# Reshaping a minibinder for Immunity protein 51

The starting design is a 94-residue minibinder that rests its third and fourth helices against the target, Immunity protein 51 of a polymorphic toxin system from Actinomycetes. All structures and binding effects described here come from computational prediction rather than laboratory measurement.

Target: MIFTIGGGEQPETVENVDAEVRFPDGSRWSATFFTLAEVGRLMANWARTGEYGGGRYFWCSDGVVVRDPGVESMTAVLAELHREGSLRDVLKRLEEPAG

Starting design: SLFDLLVDSGLYDLTEEEAIEAIQKLARKYGYEIDEELLERIFGLEDPSYAEMFMSRVMSKVDRYAGSGMSPEEIRRVFRLRLAEARDYLERNQ

Predicted starting complex, target first:
């Protein structure tokens, strides 16, 4: 499990983070985790900037909206998605480069 | 890759102009033109923490997508989202 955390961010409190997951079967998956609070904040502010219909919608193709911040919470959500067989429906599968 | 080198060296070893030029060159490779004024504002912040986070988010995801053969359209969506976030951040932190 790799979370991309920038300077000034803490794993325990991140609300907006890219993740790469590799499972034992060799498959790799891309996810972008957002808290509901972070999505709401972005959409409200986009009303000023005009992005994403002025905040009328939020769209991220590998996006997962979670209630609680932090990588532990996001890891638990990921494990649940894996257990229920939902990865293909939710995350974006990454192909290995040729060679 | 060039992206990994820029991220590993951080903004400490590059001028603002060099960093701006590098990320714009990357965006143009996938058909995305970034507002140069926006980049100047991102990399011109007194505290470099946001610029470093922005570079990390964009470079990491683009590298994964390009390495996996994702379409240029999918890569442009990464830029679109992260630049929309940056514009919001700058509006709140002027």
């Amino acid at each position: 499990m790799i979370f991309t955390i920038g300077g000034g961010e803490q794993p325990e409190t991140v609300e907006n983070v890219d993740a790469e997951v590799r499972f034992p079967d060799g498959s790799r998956w891309s996810a972008t985790f957002f808290t509901l609070a972070e999505v709401g904040r972005l959409m409200a502010n986009w009303a000023r900037t005009g992005e994403y219909g002025g905040g009328r919608y939020f769209w991220c193709s590998d996006g997962v909206v979670v209630r609680d911040p932090g990588v532990e919470s996001m890891t638990a959500v990921l494990a649940e998605l894996h257990r229920e067989g939902s990865l293909r429906d939710v995350l974006k599968r990454l192909e290995e480069p040729a060679g | 890759s060039l992206f990994d080198l820029l991220v590993d060296s951080g903004l400490y070893d590059l001028t603002e102009e060099e960093a701006i030029e590098a990320i714009q060159k990357l965006a143009r490779k996938y058909g995305y033109e970034i507002d140069e004024e926006l980049l100047e504002r991102i990399f011109g912040l007194e505290d470099p923490s946001y610029a470093e986070m922005f570079m990390s988010r964009v470079m990491s995801k683009v590298d994964r997508y390009a390495g996996s053969g994702m379409s240029p359209e999918e890569i442009r969506r990464v830029f679109r989202l992260r630049l929309a976030e940056a514009r919001d951040y700058l509006e709140r932190n002027q």

The binder's helix 3 is largely polar at the interface, with Arg57, Lys61 and Arg64 forming salt bridges to target Glu9, Asp18 and Glu20, respectively. Helix 4 sets Leu81 and Ala84 against target Trp46 and Tyr52. Each variant is made from, and compared with, the best design so far, called the parent.

## 1. D88S

Q: Does D88S weaken or strengthen predicted binding to the target?

A: It strengthens it. In helix 4, Asp88 packs against and hydrogen-bonds to target Asn45. Serine does both with a smaller, uncharged side chain, so the contacts alone do not explain the gain. D88S is carried forward.

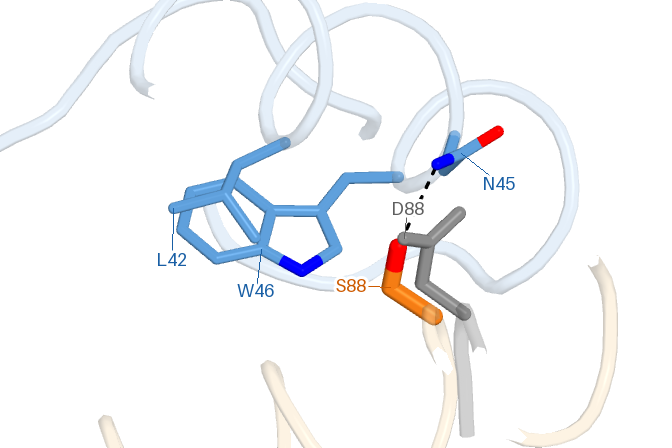
D88S beside target Leu42, Asn45 and Trp46, with the old side chain gray, the new one orange and target residues blue. Here and below, any dashes link polar atoms that lie close in one sampled model; a bond that most other predictions lack is treated as absent in the text.

## 2. L6R

Q: Is L6R likely to harm binding?

A: No, it is predicted to help. Leu6, in the binder's first strand, has no lasting target contact. Arg6 lies against target Ile2 and Thr4, and its backbone hydrogen-bonds to those of target Phe3 and Ile5. Binder Asp4 gains backbone bonds too. This suggests strand pairing that outweighs the loss of binder Arg64's salt bridge. L6R is kept.

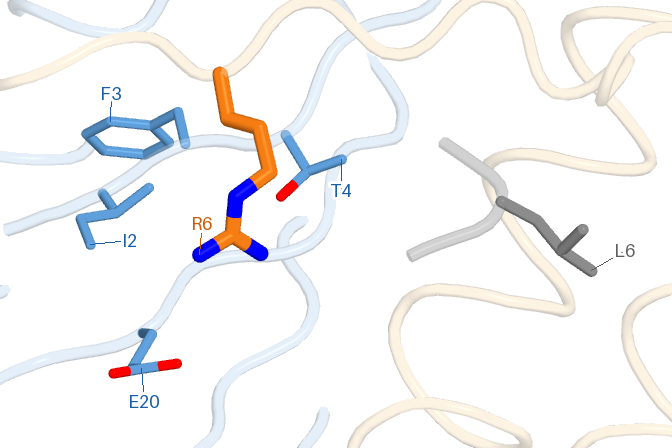
L6R near target Ile2, Phe3, Thr4 and Glu20, with the old binder laid onto the new pose.

## 3. M53R and L81W

Q: Is the variant with M53R and L81W a stronger or weaker binder than the parent?

A: Weaker, in the prediction. In helix 3, Arg53 turns methionine's contact with target Glu9 into a salt bridge. In helix 4, Trp81 reaches target Phe34 and Phe58 but gives up leucine's packing against Trp46. Binder Arg80 and Arg82 lose hydrogen bonds, so the bulky ring may disturb its neighbors, though neither substitution is tested alone. The parent stays.

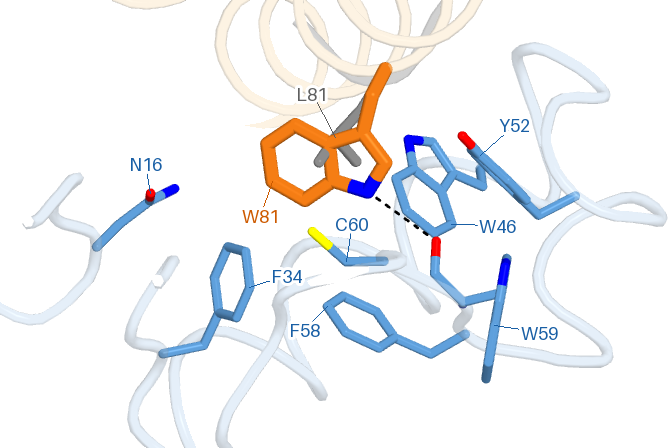
L81W among target Phe34, Trp46, Tyr52, Phe58, Trp59 and Cys60.

## 4. S9L and M53R

Q: Do S9L and M53R leave the design binding better or worse than the parent?

A: Better, as modelled. In the binder's strand, Ser9 has no steady partner, whereas Leu9 makes hydrophobic contact with target Ile5. Arg53 keeps methionine's contact with target Glu9, spreads over Gly6 and Gly7, and hydrogen-bonds to the Gly7 backbone. Binder Leu2 and Phe3 gain packing while some strand backbone bonds disappear. Added nonpolar burial may explain the gain, but the credit cannot be divided. Both substitutions are kept.

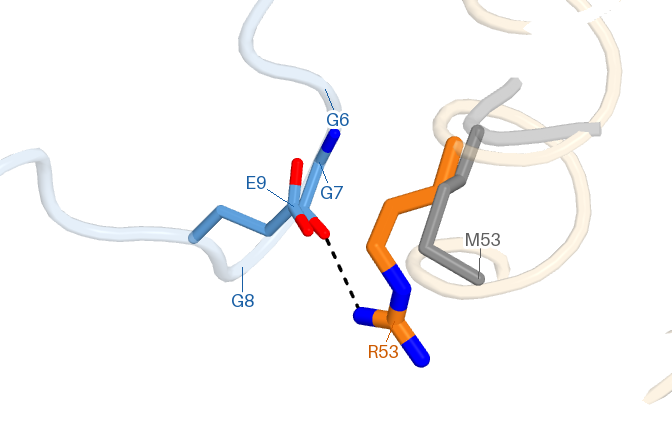
M53R beside target Gly6, Gly7, Gly8 and Glu9.

## 5. L11E and S68A

Q: What is the expected binding outcome of L11E with S68A?

A: Probably unchanged binding. Leu11, in a binder loop, only grazes target Gly6 and Gly7, so little is lost when glutamate finds no partner. In helix 3, Ala68 rests on target Leu94 as serine does. Neither is kept.

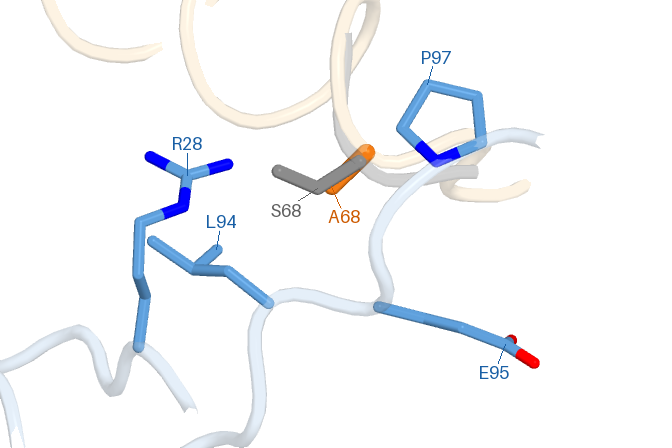
S68A near target Arg28, Leu94, Glu95 and Pro97.

## 6. L9Q, G10L and Y65W

Q: Do L9Q, G10L and Y65W weaken or strengthen binding?

A: Neither; predicted binding is steady. Gln9 retains leucine's contact with target Ile5 and bonds to the Gly6 backbone. Just past the binder's strand, Leu10 replaces glycine's glancing contacts with packing on target Thr4 and a backbone bond to Ile5. In helix 3, Trp65 trades tyrosine's hydrogen bond to target Asp62 for one to Ser30. The new contacts bring no net benefit, and the parent stays.

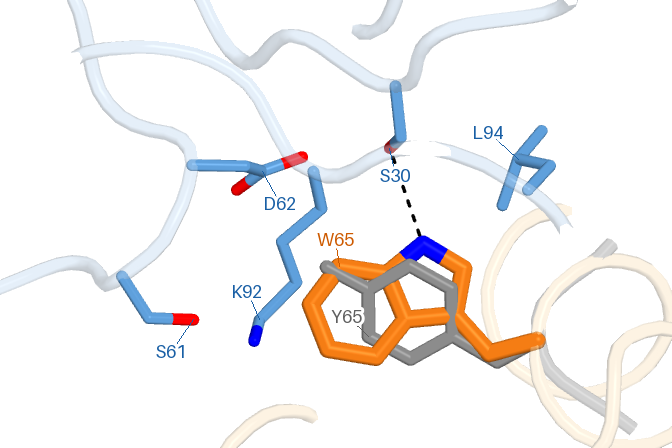
Y65W among target Ser30, Ser61, Asp62, Lys92 and Leu94.

## 7. S49T, R57Y and R92Q

Q: Are S49T, R57Y and R92Q likely to harm binding?

A: Yes, they are predicted to. In helix 3, Thr49 skims target Gly7 and Gly8 as serine does, while Tyr57 adds packing but reduces arginine's salt bridge with target Glu9 to a hydrogen bond. In helix 4, Gln92 bonds to target Asn45 and removes a positive charge near Arg41. Binder Arg82 loses its bridge to target Asp18. Lost charge pairing may be the cost, although other salt bridges form. None is kept.

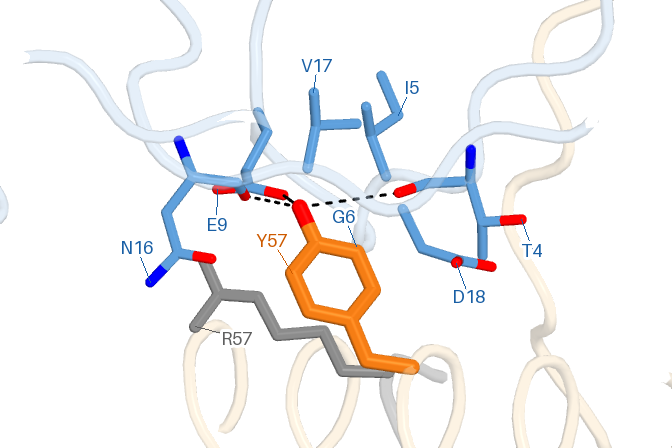
R57Y near target Thr4, Glu9, Asn16, Val17 and Asp18.

## 8. A84H

Q: Is the A84H variant a stronger or weaker binder than the parent?

A: Far weaker, by prediction. Ala84 in helix 4 nestles against target Trp46, Glu51 and Tyr52, with its backbone hydrogen-bonded to Trp46. With histidine, the binder cannot be placed reliably, so its contacts are unknown. The ring probably does not fit where the helix approaches so closely. Alanine stays.

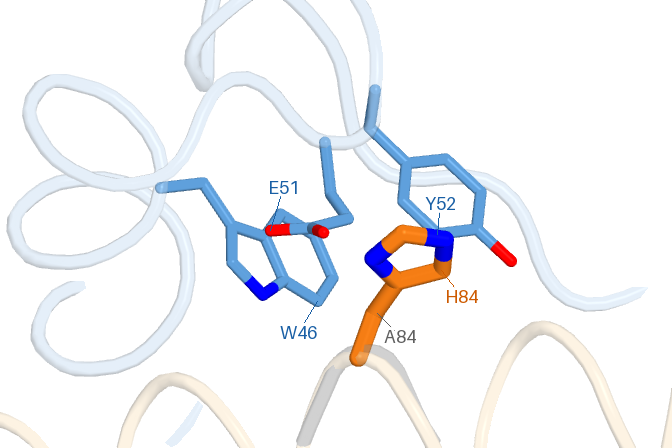
A84H beside target Trp46, Glu51 and Tyr52, with the variant laid onto the earlier design's pose.

## 9. E52R

Q: Does E52R leave the design binding better or worse than the parent?

A: Neither; computed binding looks about equal. This helix 3 position only brushes target Gly7 with either side chain, which may be why reversing its charge matters so little. The parent stays.

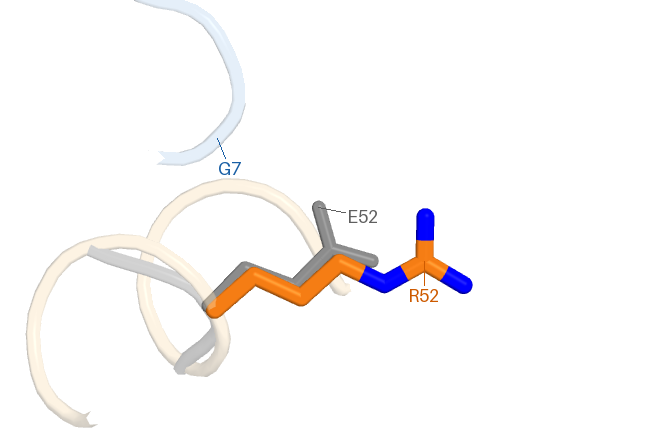
E52R near target Gly7.

## 10. D4E

Q: What is the expected binding outcome of D4E?

A: Probably no change. Asp4, just before the binder's strand, shares a backbone hydrogen bond with target Met1. The longer glutamate keeps the charge but makes only faint contact with target Met1 and Ile2, suggesting that this bond is dispensable. D4E is not kept.

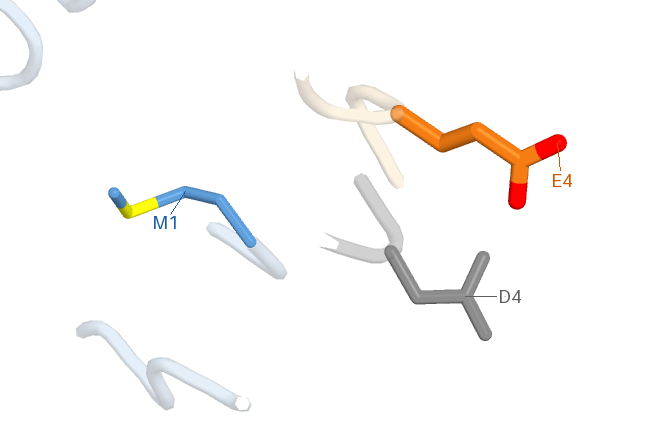
D4E near target Met1, with the old binder laid onto the new pose.

## 11. R80K and R87G

Q: Do R80K and R87G weaken or strengthen modelled binding?

A: They weaken it. Both lie in helix 4. Lys80 preserves arginine's packing on target Tyr52 and its hydrogen bond to Tyr57. Gly87 forfeits arginine's salt bridge to target Glu51 and its contact with Thr49. Glycine also tends to destabilize helices, making R87G the likelier cause, though it is not isolated. Both are dropped.

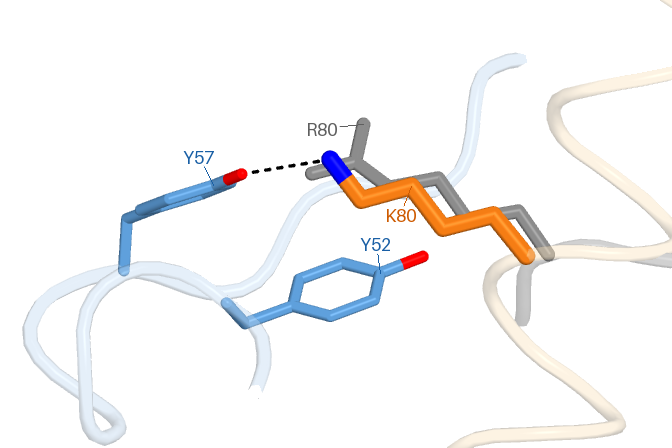
R80K beside target Tyr52 and Tyr57.

## 12. E85M

Q: Is E85M likely to harm binding?

A: No, it is expected to be neutral. Glu85 in helix 4 hydrogen-bonds to target Asn16 but sits near the like-charged Glu38. Methionine keeps the contact with target Leu42 and adds Phe34, shedding both the bond and the repulsion. These effects may cancel, as may a trade of packing for backbone bonds near the binder's N-terminus. The parent stays.

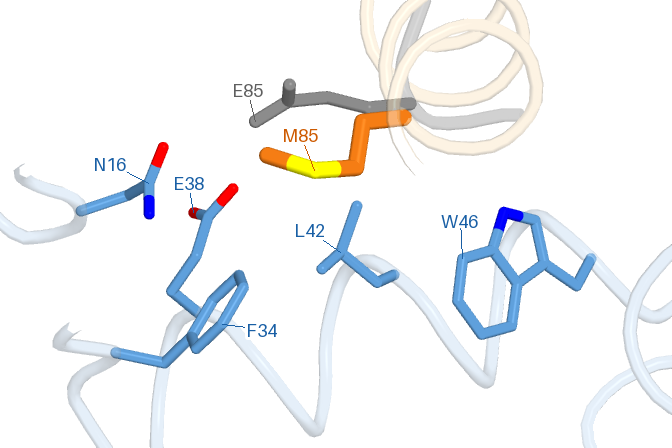
E85M among target Asn16, Phe34, Glu38, Leu42 and Trp46.

## 13. S68E, R82N and R92H

Q: Is the variant with S68E, R82N and R92H a stronger or weaker binder than the parent?

A: It is predicted to be far weaker. In the parent, Ser68 of helix 3 touches target Leu94. In helix 4, Arg82 bonds to target Asn16 and Asp18, and Arg92 lies against target Asn45. The variant has no dependable bound arrangement. Removing arginines and adding glutamate plausibly suits this acidic target poorly, but no single substitution can be blamed. None is kept.

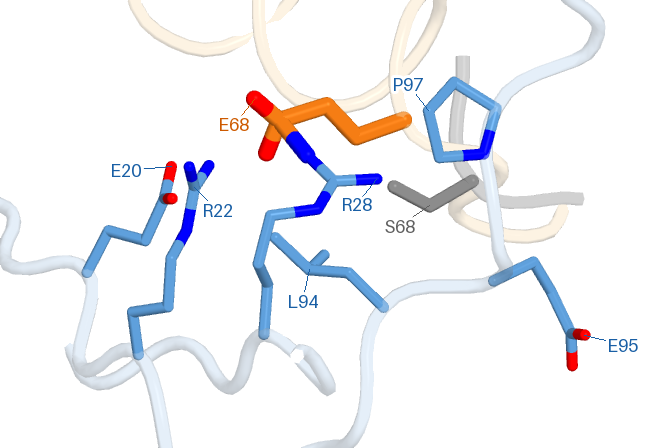
S68E near target Glu20, Arg22, Arg28, Leu94 and Glu95.

## 14. L81F

Q: Does L81F leave the design binding better or worse than the parent?

A: Neither; predicted binding is about level. Phe81 keeps leucine's contacts with target Phe34, Trp46, Tyr52 and Cys60 and adds Phe58, while binder Leu2 and Phe3 lose some packing. Unlike the earlier tryptophan, it stays against target Trp46, so this aromatic patch seems to tolerate moderate extra bulk. Leucine stays.

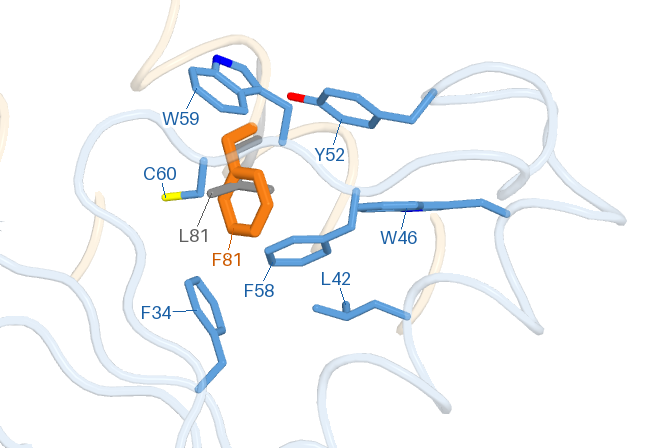
L81F among target Phe34, Trp46, Tyr52, Phe58 and Cys60.

## 15. L5P, R53T and Y65W

Q: What is the expected binding outcome of L5P, R53T and Y65W?

A: Probably improved binding. In the binder's strand, Pro5 packs against target Phe3 as leucine does. Thr53 retains only target Glu9 from arginine's loop contacts. Trp65 moves tyrosine's hydrogen bond from target Asp62 to Ser30, and its broad ring covers both, along with Lys92 and Leu94. Binder Phe3 and Val7 gain hydrophobic contacts. Broader packing and a stiffer backbone may both help, but Y65W also appears in the neutral variant 6 and cannot take sole credit. All three are carried forward.

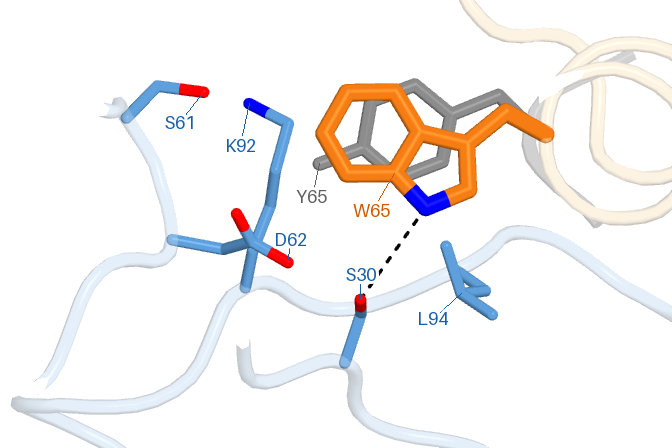
Y65W beside target Ser30, Ser61, Asp62, Lys92 and Leu94.

## 16. L2V and Q94I

Q: Do L2V and Q94I weaken or strengthen computed binding?

A: They weaken it. Near the binder's N-terminus, Leu2 packs against target Val21 and His82 and shares a backbone bond with Met1. The shorter valine holds none of these, and binder Val7, Asp8 and Leu9 lose packing too. The binder's last residue has no steady contact as glutamine or isoleucine, so L2V is the more plausible cause. Neither is kept.

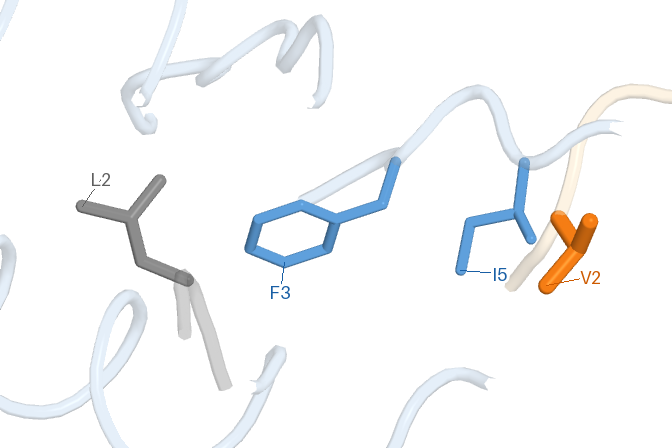
L2V with target Phe3 and Ile5, the old binder laid onto the new pose.

## 17. R77Y

Q: Is R77Y likely to harm binding?

A: Yes, according to the prediction. Arginine and tyrosine both lie against target Trp59 from helix 4, so the local contacts do not explain the decline. Binder Trp65 loses its hydrogen bond to target Ser30, which may contribute. Arginine stays.

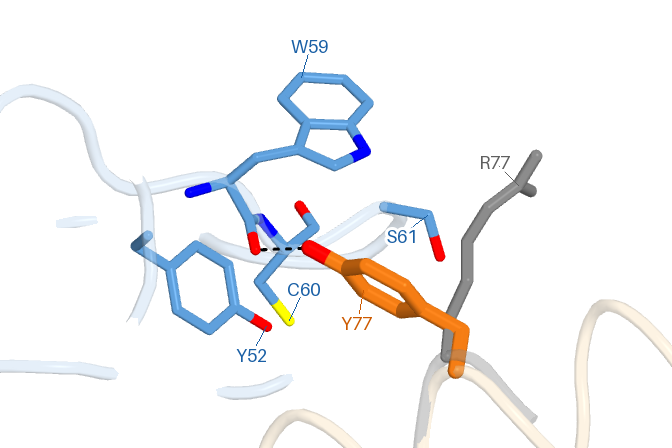
R77Y near target Tyr52, Trp59, Cys60 and Ser61.

## What the predictions favor

Variant 15 is the best design, with a confidently modelled interface and far better predicted binding than the start. It carries L5P, L6R, S9L, M53T, Y65W and D88S.

Final design: SLFDPRVDLGLYDLTEEEAIEAIQKLARKYGYEIDEELLERIFGLEDPSYAETFMSRVMSKVDRWAGSGMSPEEIRRVFRLRLAEARSYLERNQ

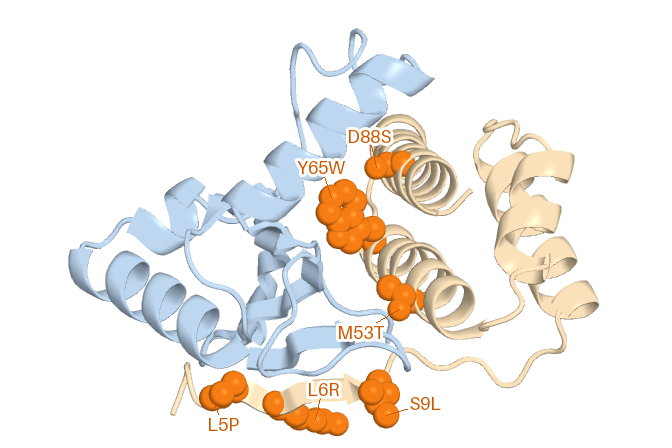
The final complex, with the target pale blue, the binder pale orange and side chains that differ from the start as orange spheres.

The predictions favor a binder strand that pairs with the target backbone from Met1 to Ile5. Arginine is preferred to leucine at binder position 6, while Leu2, Phe3, Pro5, Val7 and Leu9 supply nonpolar packing.

Along the helices, the favored design sets positive side chains against target acids: binder Arg57 with Glu9, Lys61 with Asp18 and Asp62, Arg64 with Glu20, Arg82 with Asp18, and Arg87 with Glu51. The patch around target Trp46 and Tyr52 suits leucine or phenylalanine at binder position 81 and a small alanine at 84. Serine is preferred to aspartate at 88, arginine to tyrosine at 77, and a large aromatic fits at 65.

The predictions argue most clearly against bulk at binder position 84. Combined substitutions also caution against removing Arg57, Arg82 or Arg87, shortening Leu2, or placing tryptophan at 81. The changes tried at peripheral positions 11 and 52 offer no predicted gain.